Minibinder design against a Lysobacter XAC0095 family protein

A lone phenylalanine is the only aromatic residue in this site on the XAC0095 family protein from Lysobacter. It belongs to a leucine-rich helical surface, and the site also takes in a short strand and a loop full of charged residues.

Target sequence, possibly one domain of the protein: MRNGPRSTETTPPNSNYLLPLAAHVSLQHTRDHLRLLTQLSEGRSENDRDEIVISADALADTFSRIAEELDDVLACVQRVTA

Starting binder, 90 residues: SARREYYKRLFLALILFLRLLLGIEDDERLRRAIADFLRGIDEGSPEAEFTYVFRRDGRPEVLRIILTSDGIFRIRTYYISEEEYRRRLQ

This is the structural model for those sequences.
């Protein structure tokens, strides 16, 4: 068994990323879009009949918008090396 | 049909997302439940149903998804008792 350094539980050393303010705001909006489904993460009693009702087209649009926003964030992220 | 393939791909994306959100592991029982749902879509069922029991933070829970033939998803989760959990797994 290799006794490797435990300090590597994160990304490789000297790997830092700069997230510009506009991209940070866009990432926050992406988080908020994902919250459409956070209602599913809260448990409900069996007697609670509430459900999420969404058309396939609206769901597909939601996923597409999230993907596009993440693509935009990734395009703005800059690797910073020491 | 193109419409049915669209619904199937979208459901698979939804299930992948919900697995991550709810901590559901990929196992044979899940794959069977998915296959049954996709067959319901292929057969033109007026309401294709996916139902899957799992545990989140130790608590038994059900994920239920219905897709109507006119393209409406209805999505619900709810807790169940330990007795109901065991019954549904039997």

All structures and effects on binding described here come from computer prediction, not from experiment. Each design mutates the baseline, meaning the best design so far. Target residues are always labelled as such, and all others belong to the binder. At the start, the binder's first helix lies against the target's helices, while its third strand pairs with the target's strand and continues along the loop.

The R74E/Y78F/Y79Q variant is predicted to lose a great deal of affinity. In the baseline's third strand, Arg74 forms a salt bridge with target Glu51, Tyr78 rests on target Glu46, and Tyr79 lies along target Gly43 and Arg44. Reversing the charge beside a glutamate plausibly causes repulsion, but the variant cannot be placed reliably on the target, and any of the mutations may contribute.

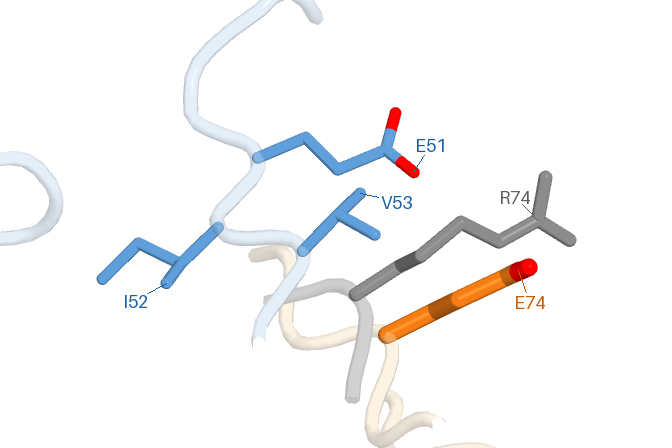
R74E beside target Glu51, Ile52 and Val53, with the old side chain gray, the new one orange and target residues blue. Here and below, any dashes link polar atoms that lie close in one sampled model; some don't hold up in repeat predictions, and the text doesn't count them.

Predicted binding under L10V is improved, and this design becomes the baseline. Leu10, in the first helix, touches target Ala56, Leu59, Ala60 and Phe63, whereas valine reaches only the first two. The smaller side chain may let the binder settle differently: Phe73 gains contact with target Ile54 and Thr77 a backbone hydrogen bond to target Arg44, although some packing on target Leu40 and Ser41 is lost.

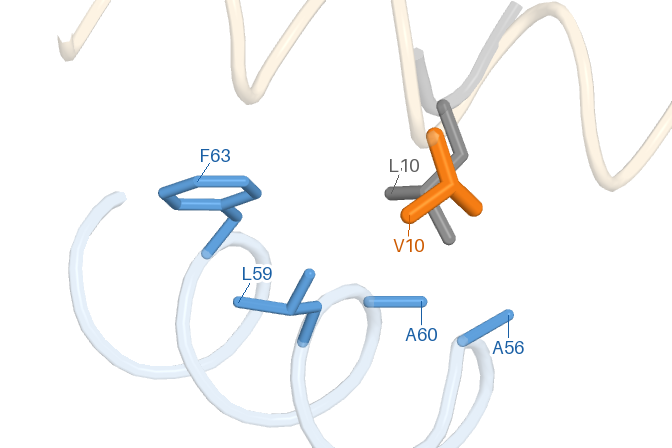
L10V among target Ala56, Leu59, Ala60 and Phe63.

For the F73Y/I75E/Y79F variant, the modelled interface binds far worse. Phe73 and Ile75 normally pair through their backbones with target Ile54 and Ile52, and Tyr79 with target Arg44. No dependable arrangement emerges for the variant. A charge at position 75, in largely nonpolar surroundings, is a likely cost, though it is not tested alone.

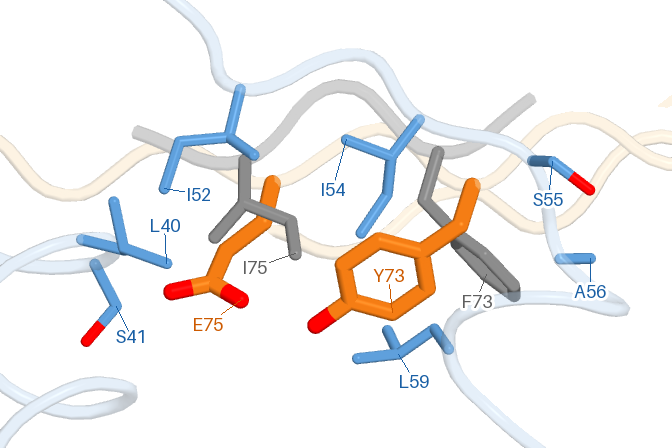
F73Y and I75E with target Leu40, Ile52, Ile54 and Leu59.

The Y6Q/A13G/L14F substitutions in the first helix reduce predicted affinity. Gln6 keeps the hydrogen bond to target Asp57 but loses the tyrosine's contact with target Ala60, and Gly13 lacks the methyl that touched target Phe63. Phe14 adds target Leu40 to the leucine's contacts, while Phe17 loses target Leu34. Lost packing and a helix loosened by glycine may outweigh anything the larger ring offers.

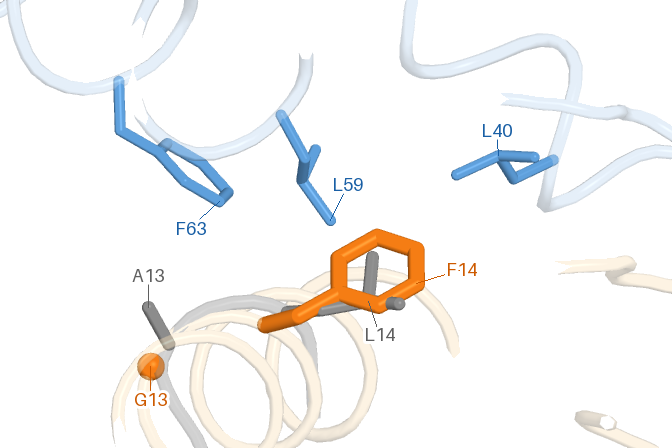
L14F and A13G facing target Leu40, Leu59 and Phe63.

The T77P mutant is classed as affinity-enhancing in the prediction and is carried forward. Thr77, in the third strand, hydrogen-bonds to the backbone of target Glu42. Proline trades that bond for packing against target Ser41 and Gly43, and keeps the backbone bond to target Arg44, which its carbonyl can still accept. Leu18 also gains contact with target Ser41. The rigid ring may hold the strand in a shape that suits the loop.

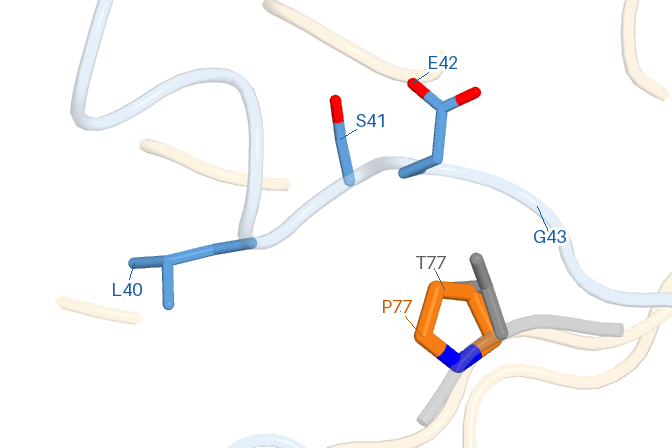
T77P next to target Leu40, Ser41, Glu42 and Gly43.

As for L22S/R56K/R76K, the binder is expected to end up binding worse. Ser22 replaces the first helix's leucine contact with target Ser41 by a hydrogen bond. Lys56, in the first strand, adds another bond to that serine and a salt bridge to target Glu42. However, Leu18 and Leu21 lose contact with the serine, and Lys76, though still bonded to the loop backbone, gives up arginine's packing on target Arg49 and Glu51. The polar gains apparently do not cover these losses.

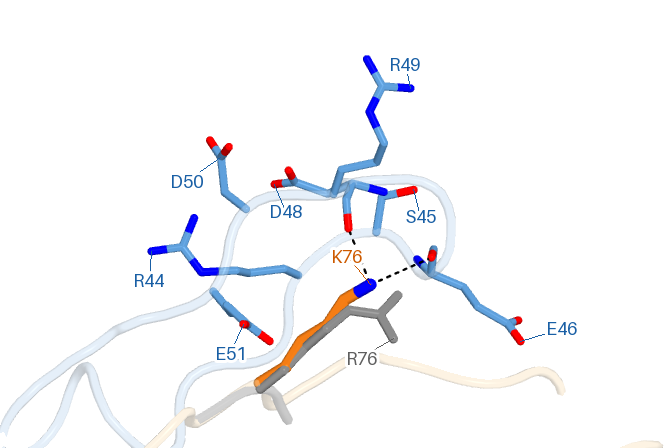
R76K against the target loop from Arg44 to Glu51.

The I72Q variant is predicted to keep roughly the affinity of the baseline, which stays unchanged. Both side chains rest against target Ser55 from the third strand, although neighboring Phe73 loses its packing on target Ile54. Position 72 does not seem to require a hydrophobic residue.

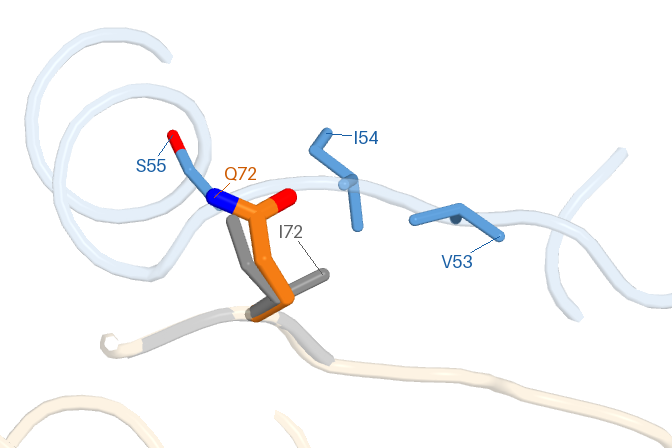
I72Q alongside target Val53, Ile54 and Ser55.

Computed binding under A13Y/R74L/Y78E is severely impaired. Tyr13 touches target Phe63, as alanine did. Leu74 lies against target Glu51 and Val53 but cannot form the salt bridge. Glu78 gives up the tyrosine's packing on target Arg44 and Glu46, and Arg76 loses its hydrogen bonds to the loop. Removing a positive charge and adding a negative one probably suits this acidic stretch poorly.

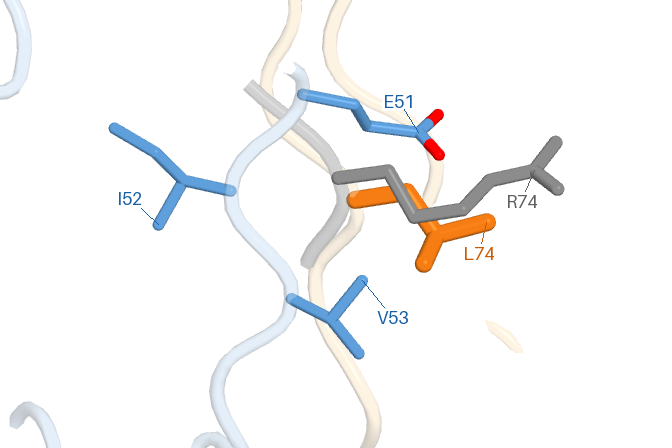
R74L opposite target Glu51, Ile52 and Val53.

For the L22S/G40A/R76A variant, the interface is predicted to bind worse. Ala76 is too short to replace arginine's packing and cannot make its bonds to the backbone of target Glu46 and Asp48. Ser22 finds no lasting partner this time, and Leu18 and Leu21 again lose target Ser41. Position 40, in the second helix, has no stable target contact either way, so the other two mutations are the likelier causes.

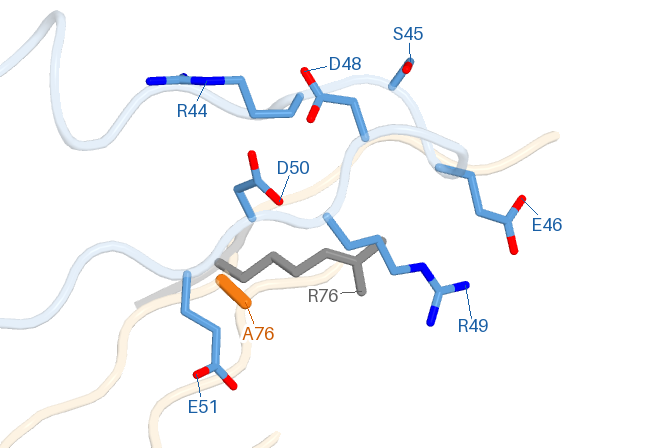
R76A with the target loop, including Glu46, Asp48, Arg49 and Glu51.

The R64N substitution reduces computed affinity. Arg64 reaches from the second strand to form a salt bridge with target Glu51, which the short, neutral asparagine cannot do. Arg76 takes up a bridge to that glutamate and loses its bonds to the backbone of target Glu46 and Asp48. This suggests that Arg64 helps partly by leaving Arg76 free to hold the loop.

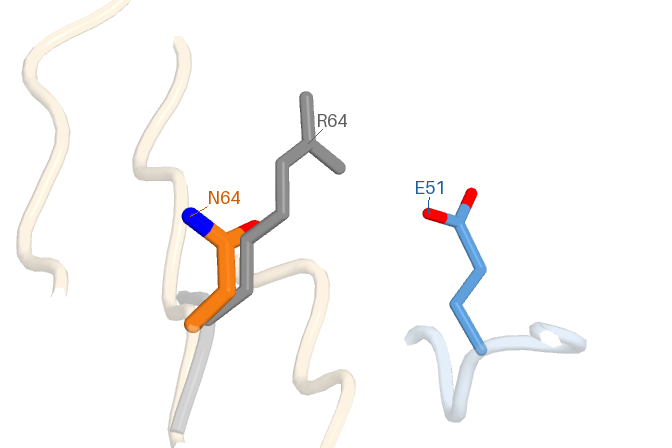
R64N near target Glu51.

The prediction classes D27T as essentially affinity-neutral, and the mutation is not kept. Position 27 lies in a binder loop where neither aspartate nor threonine makes lasting contact with the target, which fits the lack of effect.

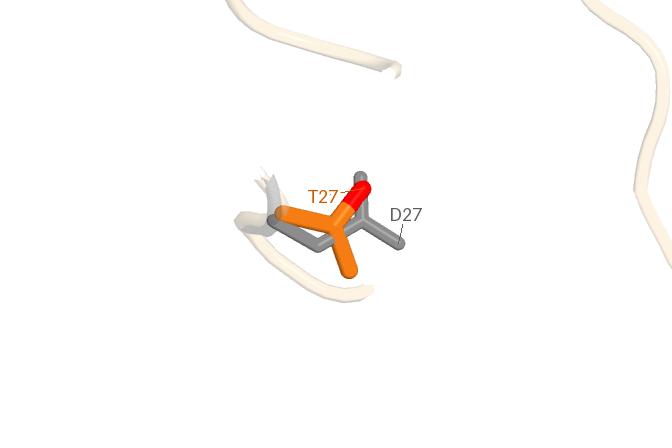
D27T, with no target residue near enough to be drawn.

As for Y7L, the modelled binder ends up binding about as well as before, and the baseline keeps tyrosine. Tyr7, in the first helix, sits against target Ala56, which leucine only grazes. Phe17 gains packing on target Leu40 while Phe73 loses it on target Ile54, so small shifts may cancel.

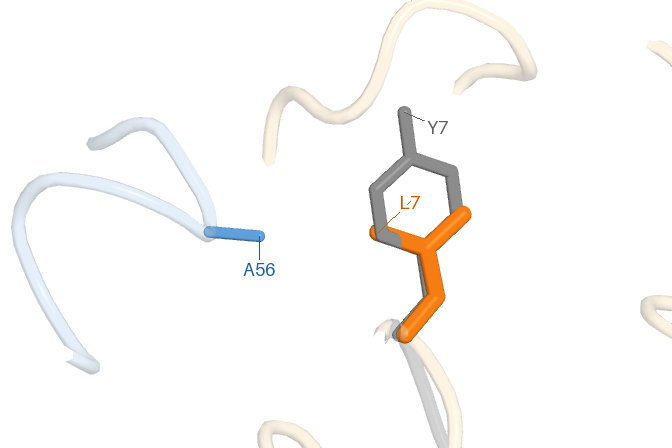
Y7L beside target Ala56.

The L21A/L22D/R56K variant is predicted to gain affinity and becomes the baseline. Ala21 gives up most of the leucine's contact with target Thr38 and Ser41, and Asp22 swaps packing on that serine for a hydrogen bond. Lys56 keeps arginine's bond to the serine's backbone and adds one to its side chain, plus a salt bridge to target Glu42. Phe17, Ile75 and Pro77 gain packing on target Thr38, Leu40 and Glu42, respectively, while a few other contacts lapse. Polar partners seem to suit this spot, but R56K also appears in a poorer design, so its value may depend on the accompanying mutations.

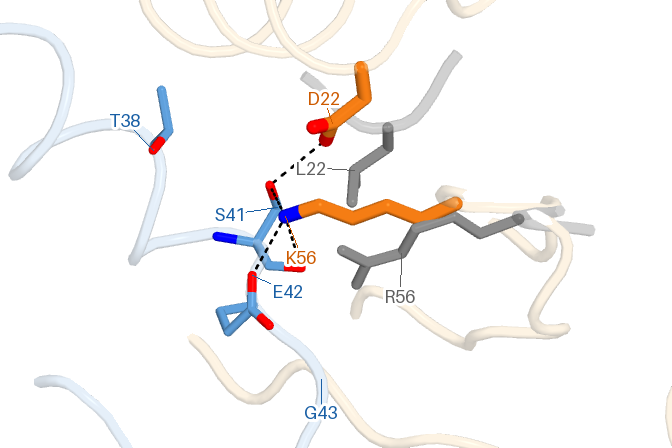
R56K and L22D around target Thr38, Ser41, Glu42 and Gly43.

Binding under L14Q/L63I/F73Y is expected to be impaired. Gln14 brings a polar amide to a hydrophobic patch, keeping target Leu59 but losing target Phe63. In the second strand, Leu63 only brushes target Leu40, whereas Ile63 contacts target Ser41. Tyr73 retains the phenylalanine's contacts, and Leu18 and Ile75 lose packing. Gln14 is a plausible cause, but the added hydroxyl at 73 could also be costly to bury.

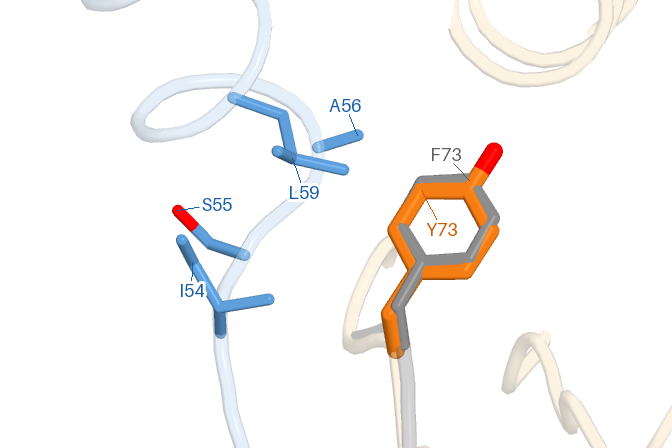
F73Y among target Ile54, Ser55, Ala56 and Leu59.

For the E61W variant, the computed interface binds worse. Glu61, in the second strand, scarcely reaches target Ser41 and Gly43. Tryptophan does rest on the serine, but Lys56 loses both its bond to that side chain and its salt bridge to target Glu42. The bulky ring appears to disturb polar contacts worth more than the packing it adds.

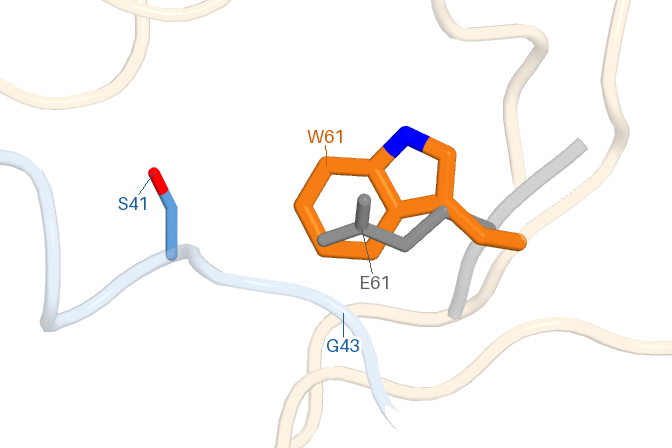
E61W close to target Ser41 and Gly43.

The F17I/F73E/I80N substitutions sharply reduce predicted affinity. In the baseline, Phe17 spans target Leu34, Leu37, Thr38 and Phe63, Phe73 covers target Ile54, Ala56 and Leu59, and the loop residue Ile80 hardly meets target Glu46. The variant has no trustworthy placement, so its contacts are unknown. Losing both rings and putting a charge against nonpolar residues probably undermines the hydrophobic center of the interface.

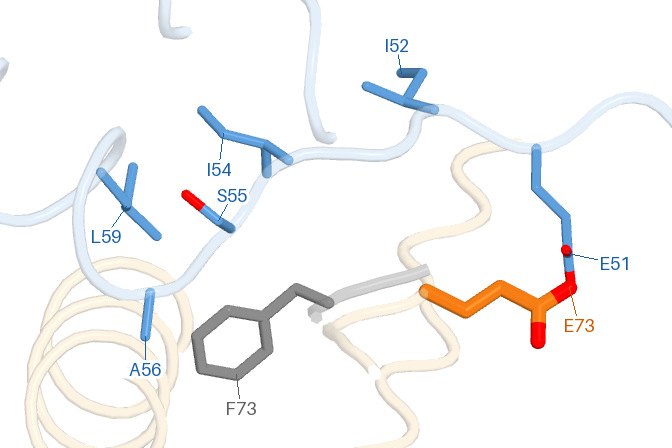
F73E, laid onto the baseline's pose, with target Ile52, Ile54, Ala56 and Leu59.

The L14I mutant falls in the affinity-neutral class by prediction and is not adopted. Isoleucine touches target Leu59 and Phe63 from the first helix just as leucine does, suggesting that size and hydrophobicity matter more here than branching.

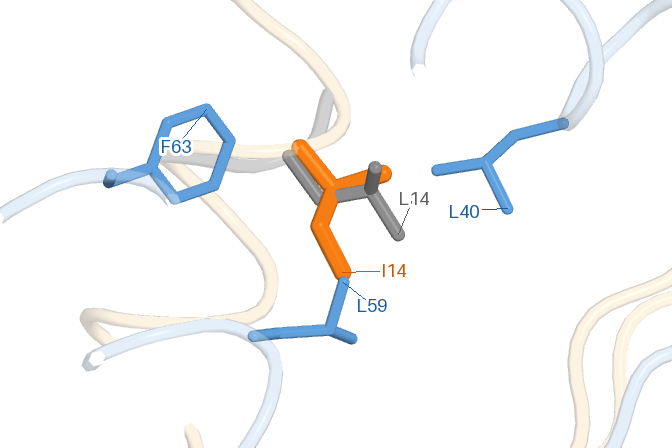
L14I facing target Leu40, Leu59 and Phe63.

The best design overall carries L10V, L21A, L22D, R56K and T77P. It is predicted to bind far better than the starting binder, and its interface is modelled with confidence.

Final sequence: SARREYYKRVFLALILFLRLADGIEDDERLRRAIADFLRGIDEGSPEAEFTYVFRKDGRPEVLRIILTSDGIFRIRPYYISEEEYRRRLQ

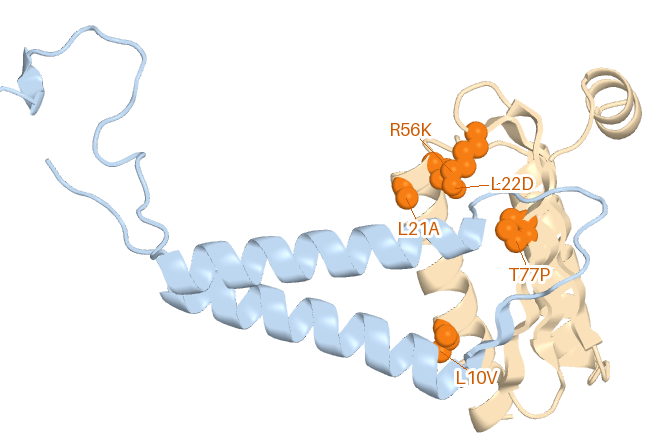
The whole final complex, with the target pale blue, the binder pale orange and side chains that differ from the start as orange spheres.

The predictions favor a binder that covers the target's helices with nonpolar side chains and pairs with its strand. Around target Leu59 and Phe63, that means a compact valine at 10 and leucine or isoleucine at 14. Ala13, Phe17 and Phe73 complete the patch, though they are only ever changed alongside other residues. Gly71, Phe73 and Ile75 supply the backbone pairing, and proline is preferred to threonine at 77, where the strand meets the target loop. Positions 7, 27 and 72 tolerate the replacements tried.

Near target Ser41 and Glu42, the favored combination is a small Ala21 with polar Asp22 and Lys56. The acidic loop is best matched by arginines: Arg74 for target Glu51, Arg76 for the loop backbone, and Arg64 in apparent support, although its own salt bridge is absent from the final model. The predictions disfavor acidic residues at 73, 74, 75 and 78, glycine at 13 and glutamine at 14, all on the evidence of combined mutations. Single mutations argue directly against asparagine at 64 and a bulky tryptophan at 61.